# Editing an antibody Fv against a bacterial anti-anti-sigma factor

The target is an anti-anti-sigma factor from a Rhodospirillaceae bacterium. Its site is mostly helical, with contributions from loops, and mixes charged side chains with hydrophobic ones.

Target sequence: MEYNTSKIADGLEVDLIGRLTFDEHTVCRQLIRELTEDDSNNKIINLSNLEFIDSAGLGLLLRIQDACSKAGQTLSLRVLSDGQVQKMLQVARFDQLVPYV

Starting antibody Fv: VH: EVQLVQSGAEVKKPGASVKVSCKASGYTFTDYEIYWVRQAPGQGLEWIGEIYPDDGETNFNEKFKSRATLTVDTSTSTAYLELSSLRSEDTAVYYCARDYDGAYWGQGTLVTVSS VL: DIQMTQSPSSLSASVGDRVTITCKASQNILGILAWFQQKPGKAPKGLIRSASTLLSGVPSRFSGSGSGTDFTLTISSLQPEDFATYYCQQNLGAPLTFGQGTKVEIK

Predicted complex (target, then binder):
């Protein structure tokens, strides 16, 4: 998995690219450091370019949210209306765990 | 090869503290959290807390939060659990583990608390 | 806190039997559930992650299934080395919680 970071008004948005699975643990720790070291309060993970996610990947997103919350920051997700990633999030009712923008 | 090697058994009196070490090898220590679990004799597994070695952030089971301290020394790739104000019910085997799926465990450290 | 309830608490079985152990979460855990085997005097050994993914070196007679709140560990043909206590664990979030354990004994 790769990611790109962009400044937005009052926040930081991160585009995830590729696959978010169990093997992405190291990249997610790097991402957590980048998010929490940025002092803006509003953080967005954009899943629009993510090709695949599994249940382990959902767990990694929750760990990112926990880290942002401890830093006093709010994490939200940008989710497409279709595709494998949207379907996985829908089945998991992930909107009940992490707010969507 | 990933290994977690813990310090040896301890015998303590009530009211004392104990510090258990967990030395990691075979991977980049700062990339993975370490969590601590205990098991009283004949009982199940109880999660104590976790620490992220890269920034020192912790999460605790509320039951232990007031008495447990988790630290790391990244120069030696070692995690520590310190448990204070020991009681007889703290007698247990204490384990460190890596990975949130429980793939890698230390061998365990018996802590006995007796008057 | 997410409570994990295993059943049965113990069972007796013969070599070659099919064994099924269940684990129920008090809330949706998405499938972020691990299974462990523990023999007396030993550290737990991971068997399954993410409800159904076998860890490296685990025999194919072990399988896991389930999602949401209801999960199952199955041993398709019990072997002598499988007599142990089995634990489920949720890893959705802190505090991480374990089931009470299921002791599998030889009949």
């Amino acid at each position: 998995m790769e990611y790109n970071t962009s400044k937005i008004a009052d926040g930081l948005e991160v585009d995830l690219i590729g696959r978010l699975t169990f093997d992405e643990h190291t990249v997610c720790r790097q991402l957590i450091r980048e998010l929490t070291e940025d002092d803006s309060n509003n953080k967005i993970i954009n899943l629009s370019n993510l090709e695949f996610i599994d249940s382990a990947g959902l767990g990694l997103l929750l760990r990112i949210q926990d880290a942002c919350s401890k830093a006093g920051q709010t994490l939200s997700l940008r989710v497409l209306s279709d595709g494998q990633v949207q379907k996985m999030l829908q089945v998991a009712r992930f909107d009940q765990l992490v707010p969507y923008v | 090869e990933v290994q977690l090697v813990q310090s040896g058994a301890e015998v303590k009196k009530p009211g004392a503290s104990v510090k258990v070490s967990c030395k990691a090898s075979g991977y980049t220590f700062t990339d993975y959290e370490i969590y601590w679990v205990r098991q009283a004799p004949g009982q199940g597994l109880e999660w104590i807390g976790e620490i992220y070695p890269d920034d020192g952030e912790t999460n605790f089971n509320e039951k232990f939060k007031s008495r447990a301290t988790l630290t790391v020394d990244t120069s030696t790739s070692t995690a520590y659990l310190e448990l204070s104000s020991l009681r007889s019910e703290d007698t247990a085997v204490y384990y460190c583990a890596r990975d949130y799926d429980g793939a890698y465990w230390g061998q365990g450290t018996l802590v006995t608390v007796s008057s | 806190d997410i409570q994990m309830t295993q059943s049965p608490s113990s069972l007796s079985a013969s070599v070659g039997d099919r064994v099924t152990i269940t684990c129920k979460a008090s809330q949706n855990i998405l499938g972020i559930l691990a299974w462990f085997q523990q023999k007396p005097g030993k550290a737990p050994k991971g068997l399954i992650r993410s409800a159904s993914t076998l860890l490296s070196g685990v025999p194919s007679r072990f399988s896991g299934s389930g999602s949401g709140t209801d999960f199952t560990l199955t041993i398709s043909s019990l072997q002598p080395e499988d007599f142990a206590t089995y634990y489920c664990q949720q890893n959705l979030g802190a505090p991480l919680t374990f089931g009470q354990g299921t002791k599998v004994e030889i009949k």

Numbering runs sequentially along each chain. All structures and effects on binding described here come from computed models of the complex, not from measurements.

In the starting model, the heavy-chain complementarity-determining regions (CDRs) meet target Phe22 and His25 and the basic target residues Arg29, Arg63 and Lys70. The light chain covers a hydrophobic patch comprising target Leu58, Leu62, Ala92 and Phe94. Each candidate is made from, and compared with, the working design, meaning the best design so far.

## Light-chain Leu30→Met

This CDR-L1 edit is computed to be strongly unfavorable. Leucine rests against target Leu58, Ala92 and Phe94, whereas the methionine candidate cannot be placed reliably on the target. Both side chains are hydrophobic, so the patch may prefer a compact, branched shape to a longer, flexible one.

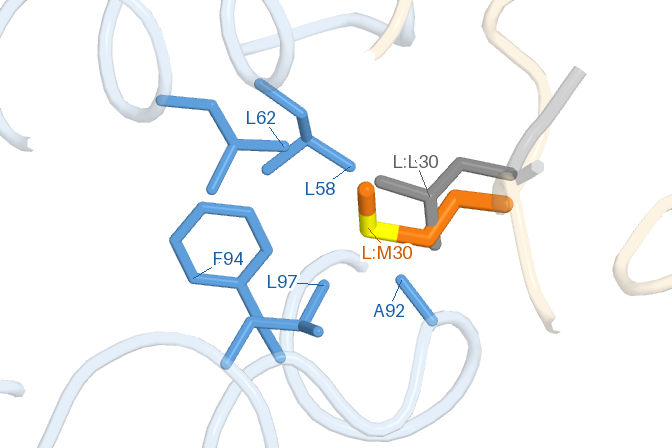
Light-chain Leu30→Met, with the old side chain in gray, the new one in orange, and target Leu58, Leu62, Ala92, Phe94 and Leu97 in blue. Only one of the repeated predictions is pictured each time, with dashes for its possible hydrogen bonds; a bond that most other predictions lack is treated as absent in the text.

## Heavy-chain Asp54→Thr

Predicted affinity is much lower with threonine at this CDR-H2 position. Aspartate forms a salt bridge with target Arg29, which a neutral hydroxyl cannot reproduce, and the edited complex has no dependable model. Because the edit stands alone, it suggests that this charge pair is an important anchor.

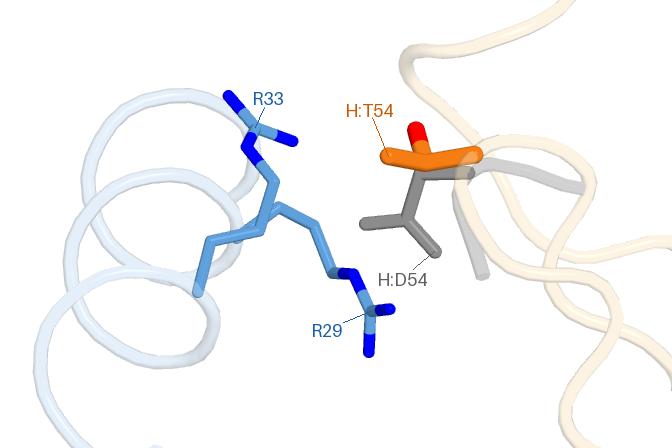
Heavy-chain Asp54→Thr, overlaid on the earlier pose beside target Arg29 and Arg33.

## Heavy-chain Asp31→Trp + Tyr32→Glu + light-chain Asn28→Tyr + Asn91→Asp

Together these edits are computed to be strongly unfavorable. Beforehand, heavy-chain Asp31 and Tyr32 in CDR-H1 engage target His25, while light-chain Asn28 and Asn91 hydrogen-bond to the target's Ala92 backbone and Arg63, respectively. New bulk and relocated charges could disturb any of these contacts, but the resulting pose is too uncertain to show which.

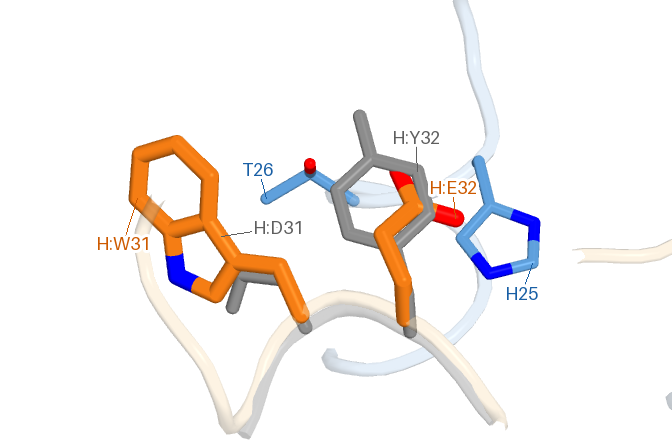
Heavy-chain Asp31→Trp + Tyr32→Glu, superimposed on the earlier pose with target His25 and Thr26.

## Heavy-chain Tyr32→Trp + Thr58→Asp + Asn59→Asp + light-chain Leu30→Ile

Predicted affinity is higher for this candidate, which becomes the working design. Heavy-chain Trp32 keeps the tyrosine's contact with target His25, and its larger ring also reaches target Phe22. In CDR-H2, Asp59 replaces a hydrogen bond to target Lys70 with a salt bridge, although it lies near the like charge of target Asp66. Heavy-chain position 58 only grazes that lysine before and after.

Light-chain Ile30, still branched and hydrophobic, stays against target Ala92 and Phe94 but loses target Leu58 in this model. Broader aromatic packing and the new charge pair are plausible sources of the gain, though neither is tested alone.

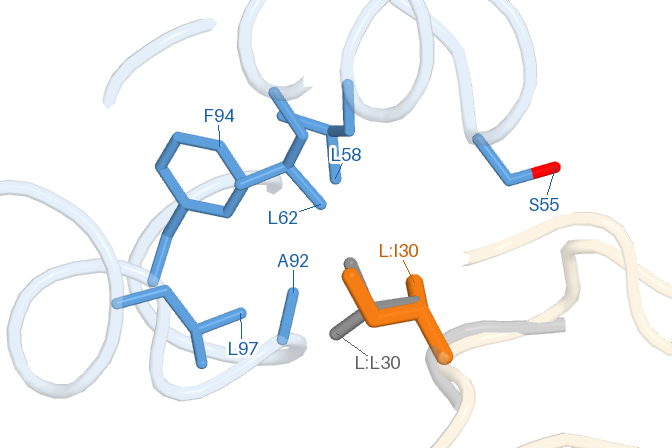
Light-chain Leu30→Ile among target Ser55, Leu58, Leu62, Ala92, Phe94 and Leu97.

## Heavy-chain Asp54→Glu + Tyr100→Val + light-chain Ile30→Tyr + Gly31→Arg

This combination has far lower predicted affinity, and no reliable pose emerges. Glutamate lengthens the acid paired with target Arg29, and valine removes the CDR-H3 ring lying against target His25 and Arg63. In CDR-L1, tyrosine and arginine add bulk where isoleucine meets the hydrophobic patch and glycine skims target Ser55. Crowding there is one possible cause.

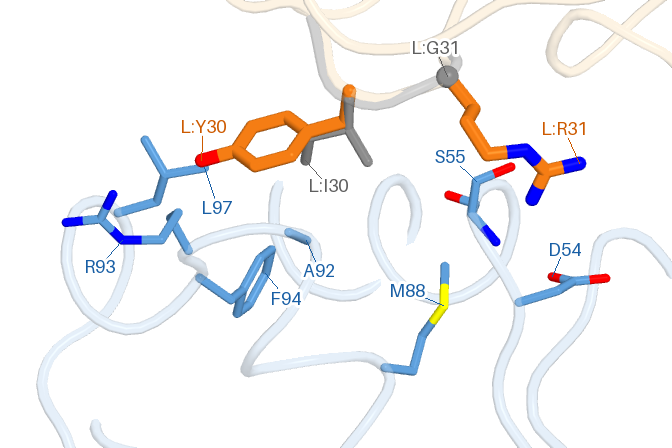
Light-chain Ile30→Tyr + Gly31→Arg, laid over the earlier pose near target Ser55, Ala92, Arg93 and Phe94.

## Heavy-chain Asp54→Ser + Asp55→Ile + Asp59→Pro + Tyr100→Gly

These edits are computed to be highly unfavorable. Heavy-chain positions 54 and 55 give up their salt bridges to target Arg29, with serine now touching target Arg33 and isoleucine target Ala67. Proline loses the bridge to target Lys70, and glycine loses the tyrosine's packing.

Elsewhere, heavy-chain Glu33 trades its hydrogen bond to target His25 for a bridge to target Arg29, heavy-chain Asp99 pairs with target Arg63, and heavy-chain Asp101 meets target Phe22. These contacts apparently cannot make up for the losses, which strip much of the negative charge from a loop facing a basic surface.

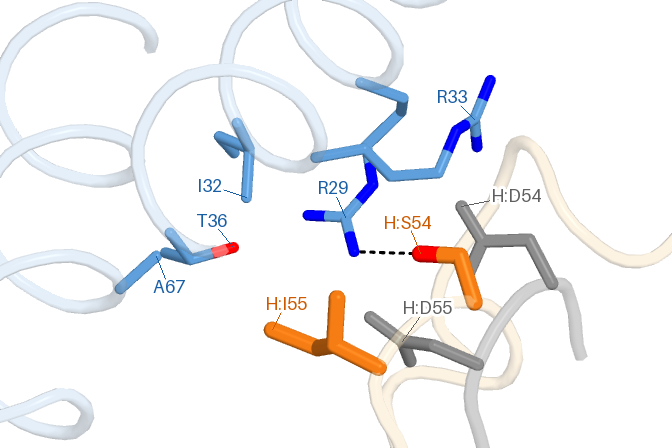
Heavy-chain Asp54→Ser + Asp55→Ile with target Arg29, Ile32, Arg33, Thr36 and Ala67.

## Heavy-chain Tyr52→Leu + Asp59→Asn + Tyr100→Val + light-chain Gly31→Glu

Predicted affinity is sharply lower. In the working design, heavy-chain Tyr52 lies against target Arg29 and hydrogen-bonds to target Arg63, which heavy-chain Tyr100 also contacts. The candidate removes both rings, neutralizes the partner of target Lys70 and adds an acid near target Ser55. Flat rings often pack well against arginine, so their loss may matter, but there is no trustworthy pose to confirm it.

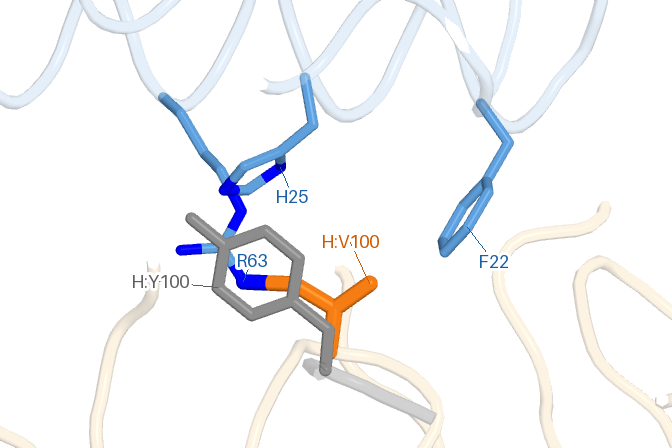
Heavy-chain Tyr100→Val beside target Phe22, His25 and Arg63.

## Heavy-chain Asp54→Glu + Tyr100→Val + light-chain Asn91→Ala + Leu96→Arg

The computed effect is strongly unfavorable. Heavy-chain Glu54 pairs with target Arg33 instead of Arg29, suggesting that reach matters as well as charge. Neither valine nor alanine holds a steady contact, and heavy-chain Tyr52 loses its hydrogen bond to target Arg63. In CDR-L3, Arg96 replaces an unengaged leucine and brings a probably repulsive charge near that same arginine. New contacts from heavy-chain Glu33, heavy-chain Asp101 and light-chain Ile30 to target Arg29, Phe22 and Leu97, respectively, do not rescue the candidate.

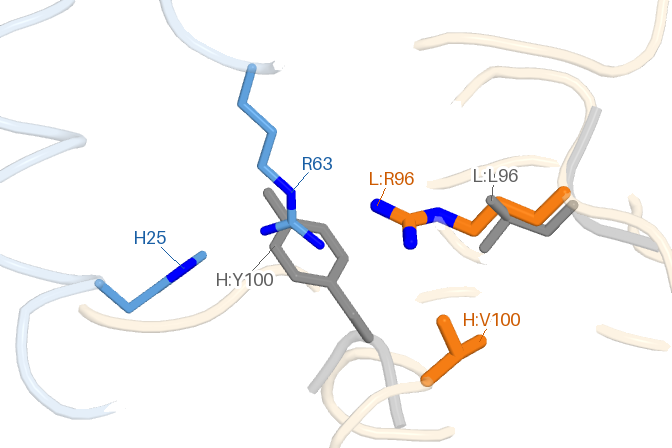
Heavy-chain Tyr100→Val + light-chain Leu96→Arg with target His25 and Arg63.

## Heavy-chain Asp31→Asn + Asp54→Leu + light-chain Gly31→Asp + Arg49→Glu

Here predicted affinity is much lower, and the Fv's placement is uncertain. Position 31 of each chain previously makes only glancing contact. Leucine removes the charge facing target Arg29, as the earlier threonine does, while glutamate reverses the charge of a light-chain framework residue resting on target Phe22. Either of these could contribute.

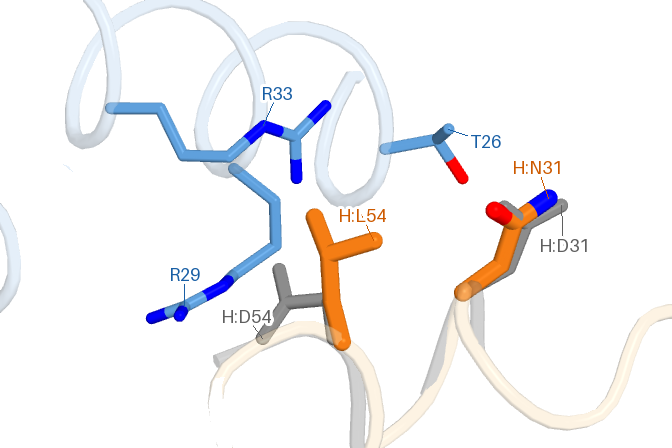
Heavy-chain Asp31→Asn + Asp54→Leu, overlaid on the earlier pose with target Thr26, Arg29 and Arg33.

## Heavy-chain Glu57→Asp + Asp58→Leu + Asp59→Asn + Tyr100→Ala

This set is computed to be favorable and is carried forward whole. The CDR-H2 contacts regroup around target Lys70. Heavy-chain Asp57 packs against it and forms a salt bridge where glutamate had no stable contact, though the new acid sits near target Asp66. Heavy-chain Leu58 adds a backbone hydrogen bond to the lysine, and the restored Asn59 exchanges its salt bridge for a hydrogen bond, shedding its own like-charge contact with target Asp66.

Heavy-chain Ala100 gives up the tyrosine's packing against target His25 and Arg63. The ring is therefore dispensable in this setting, but whether alanine helps or is merely offset by the other edits is unresolved.

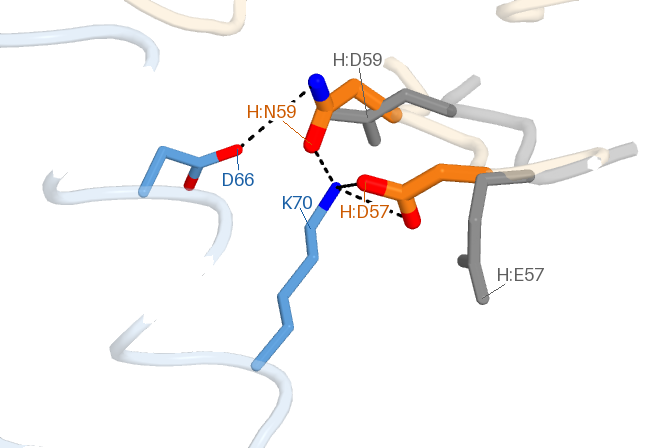
Heavy-chain Glu57→Asp + Asp59→Asn beside target Asp66 and Lys70.

## Heavy-chain Asp55→Asn

Predicted affinity is higher with the amide, and the edit joins the working design. The aspartate's salt bridge to target Arg29 gives way to faint contact with target Arg29 and Ile32, and heavy-chain Asp57 loses its bridge to target Lys70. These contacts do not explain the gain. One possibility is that a neutral residue eases repulsion within an acidic CDR-H2 while heavy-chain Asp54 still holds the arginine.

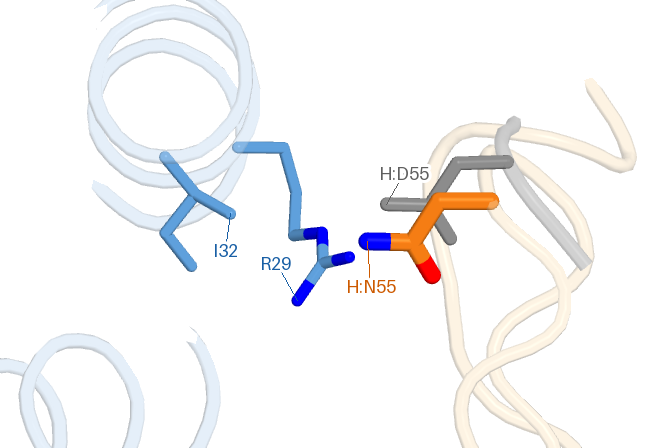
Heavy-chain Asp55→Asn with target Arg29 and Ile32.

## Heavy-chain Tyr52→Phe

Predicted affinity is essentially unchanged, so the working design keeps tyrosine. By this stage the CDR-H2 tyrosine packs against target Arg29 without its earlier hydrogen bond. Phenylalanine preserves that packing and also touches target Arg63, suggesting that the hydroxyl contributes little here.

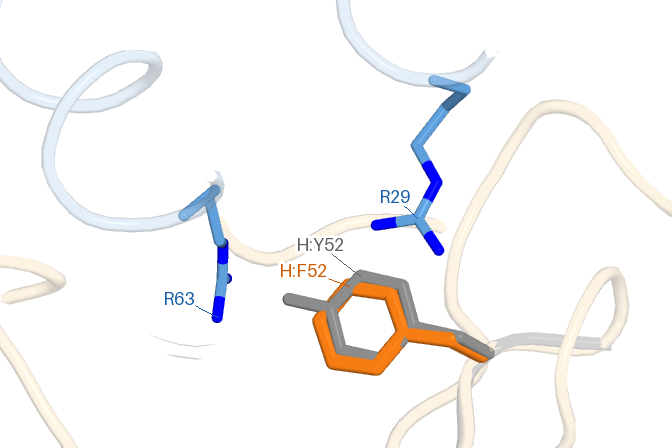
Heavy-chain Tyr52→Phe beside target Arg29 and Arg63.

## Heavy-chain Glu33→His

Histidine at this CDR-H1 position is computed to be strongly unfavorable and leaves no convincing pose. The glutamate only brushes target His25 in the working design, so direct contact does not account for the loss. Its negative charge may complement the nearby target arginines.

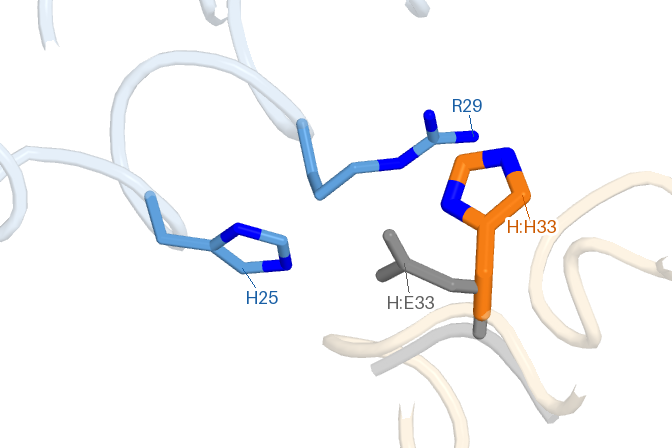
Heavy-chain Glu33→His, superimposed on the earlier pose with target His25 and Arg29.

## Heavy-chain Trp32→Ser + Asn59→Gln + Ala100→His + Asp101→Met

The candidate's predicted affinity is far lower, and its pose is unresolved. Serine removes the ring covering target Phe22 and His25, while glutamine lengthens an amide that now hydrogen-bonds to both target Asp66 and Lys70. Both are plausible costs. The CDR-H3 edits replace residues with little or no target contact, but their added bulk could also interfere.

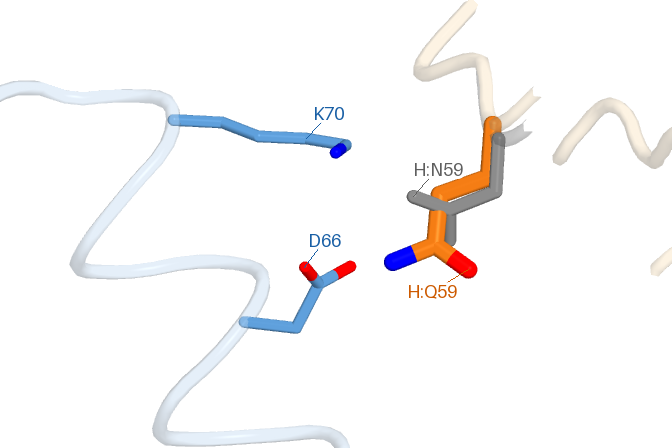
Heavy-chain Asn59→Gln, laid over the earlier pose near target Asp66 and Lys70.

## Heavy-chain Tyr35→Lys + Asn59→Gln + light-chain Arg49→Lys + Asn91→His

This group is computed to be very unfavorable, with no reliable model of the complex. Heavy-chain Tyr35 and light-chain Asn91 both lie at the edge of target Arg63, where a new lysine could be repelled. Glutamine again alters the amide serving target Asp66 and Lys70, and light-chain Lys49 lacks the flat guanidinium group that may suit target Phe22. Their effects cannot be separated.

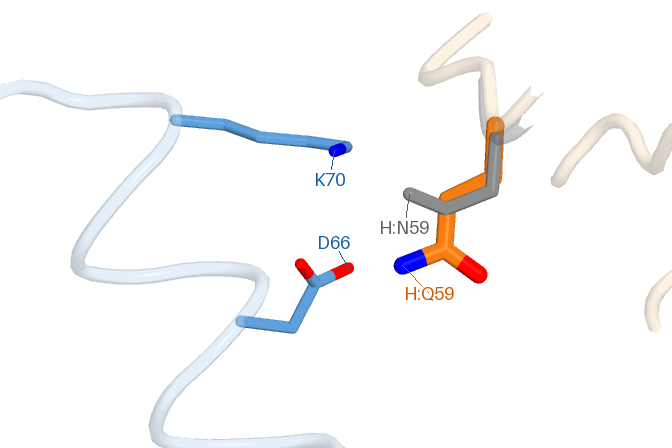
Heavy-chain Asn59→Gln in this candidate, overlaid on the earlier pose with target Asp66 and Lys70.

## Heavy-chain Asp54→Asn + Leu58→Tyr + light-chain Ile32→Thr + Leu92→Met

Predicted affinity is much lower, and the new contacts cannot be assigned. Asparagine removes the charge paired with target Arg29, a likely cost given the threonine result. Tyrosine enlarges the residue making a backbone hydrogen bond with target Lys70. The light-chain edits may also loosen the packing of Ile32 against target Ser55 and of Leu92 against target Leu62.

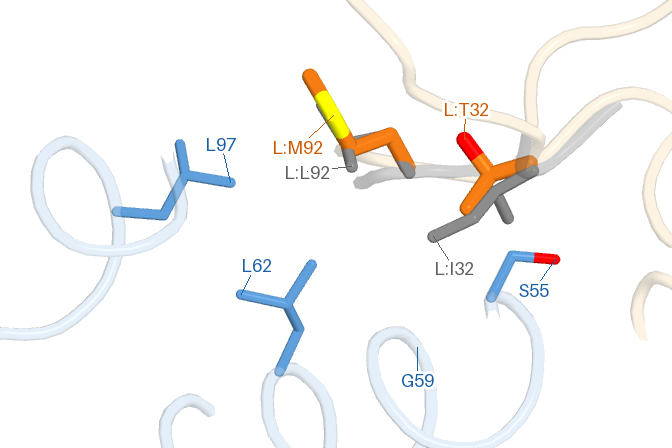
Light-chain Ile32→Thr + Leu92→Met, placed on the earlier pose with target Ser55, Gly59, Leu62 and Leu97.

## Heavy-chain Glu33→Leu

Leucine here is computed to be strongly unfavorable. A marginal contact with target His25 becomes an equally marginal one with target Arg63, which hardly explains so large a change. Since histidine and leucine each remove the acid and each lower predicted affinity, an electrostatic role is a reasonable inference.

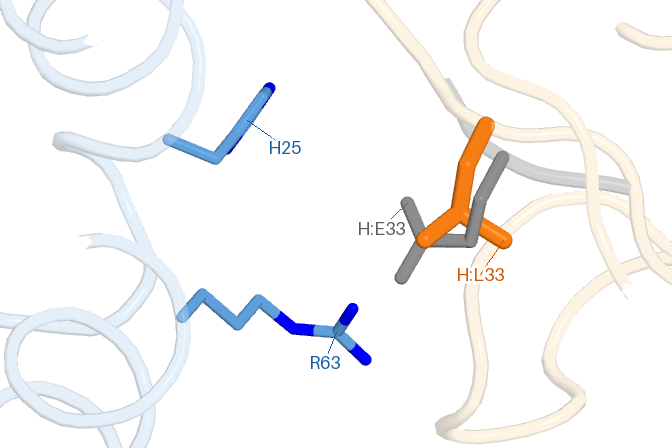
Heavy-chain Glu33→Leu beside target His25 and Arg63.

## The resulting design and what the predictions favor

The best design overall is the one reached with heavy-chain Asp55→Asn. Relative to the start, it carries heavy-chain Tyr32→Trp + Asp55→Asn + Glu57→Asp + Thr58→Leu + Tyr100→Ala + light-chain Leu30→Ile, with heavy-chain position 59 back at asparagine. Its predicted affinity is far higher than that of the starting Fv, and its interface is modelled with confidence.

Final sequence: VH: EVQLVQSGAEVKKPGASVKVSCKASGYTFTDWEIYWVRQAPGQGLEWIGEIYPDNGDLNFNEKFKSRATLTVDTSTSTAYLELSSLRSEDTAVYYCARDADGAYWGQGTLVTVSS VL: DIQMTQSPSSLSASVGDRVTITCKASQNIIGILAWFQQKPGKAPKGLIRSASTLLSGVPSRFSGSGSGTDFTLTISSLQPEDFATYYCQQNLGAPLTFGQGTKVEIK

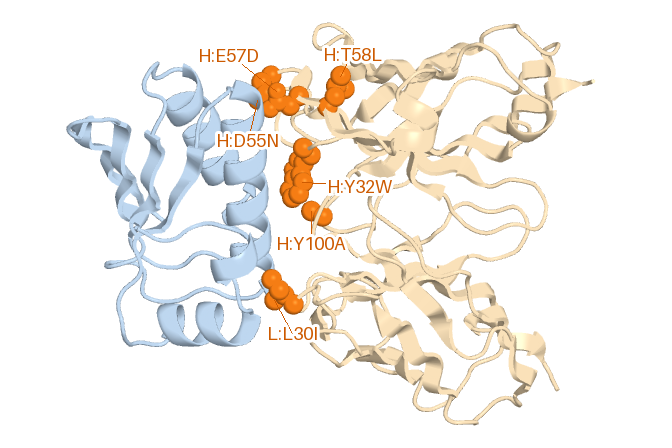
The whole final complex, with the target in pale blue, the binder in pale orange and side chains that differ from the start as orange spheres.

Along the target's basic surface, the predictions favor precisely placed acids. Single edits support heavy-chain Asp54, opposite target Arg29, and heavy-chain Glu33, whereas neutral asparagine is preferred at heavy-chain position 55. Either tyrosine or phenylalanine serves at heavy-chain position 52. With support only from combined edits, the models also favor heavy-chain Trp32 over target Phe22 and His25, and heavy-chain Asp57, Leu58 and Asn59 around target Lys70. Alanine is acceptable at heavy-chain position 100 in that context.

On the hydrophobic patch, the predictions favor a branched aliphatic residue at light-chain position 30. Light-chain Asn28, Ile32, Arg49 and Leu92 complete the interface at target Ala92, Ser55, Phe22 and Leu62, respectively, although none is tested alone. The clearest changes to avoid are removing the acid at heavy-chain position 33 or 54 and placing methionine at light-chain position 30. More tentatively, the predictions argue against positive charge near target Arg63, extra bulk in CDR-L1 and longer side chains at heavy-chain positions 54 and 59.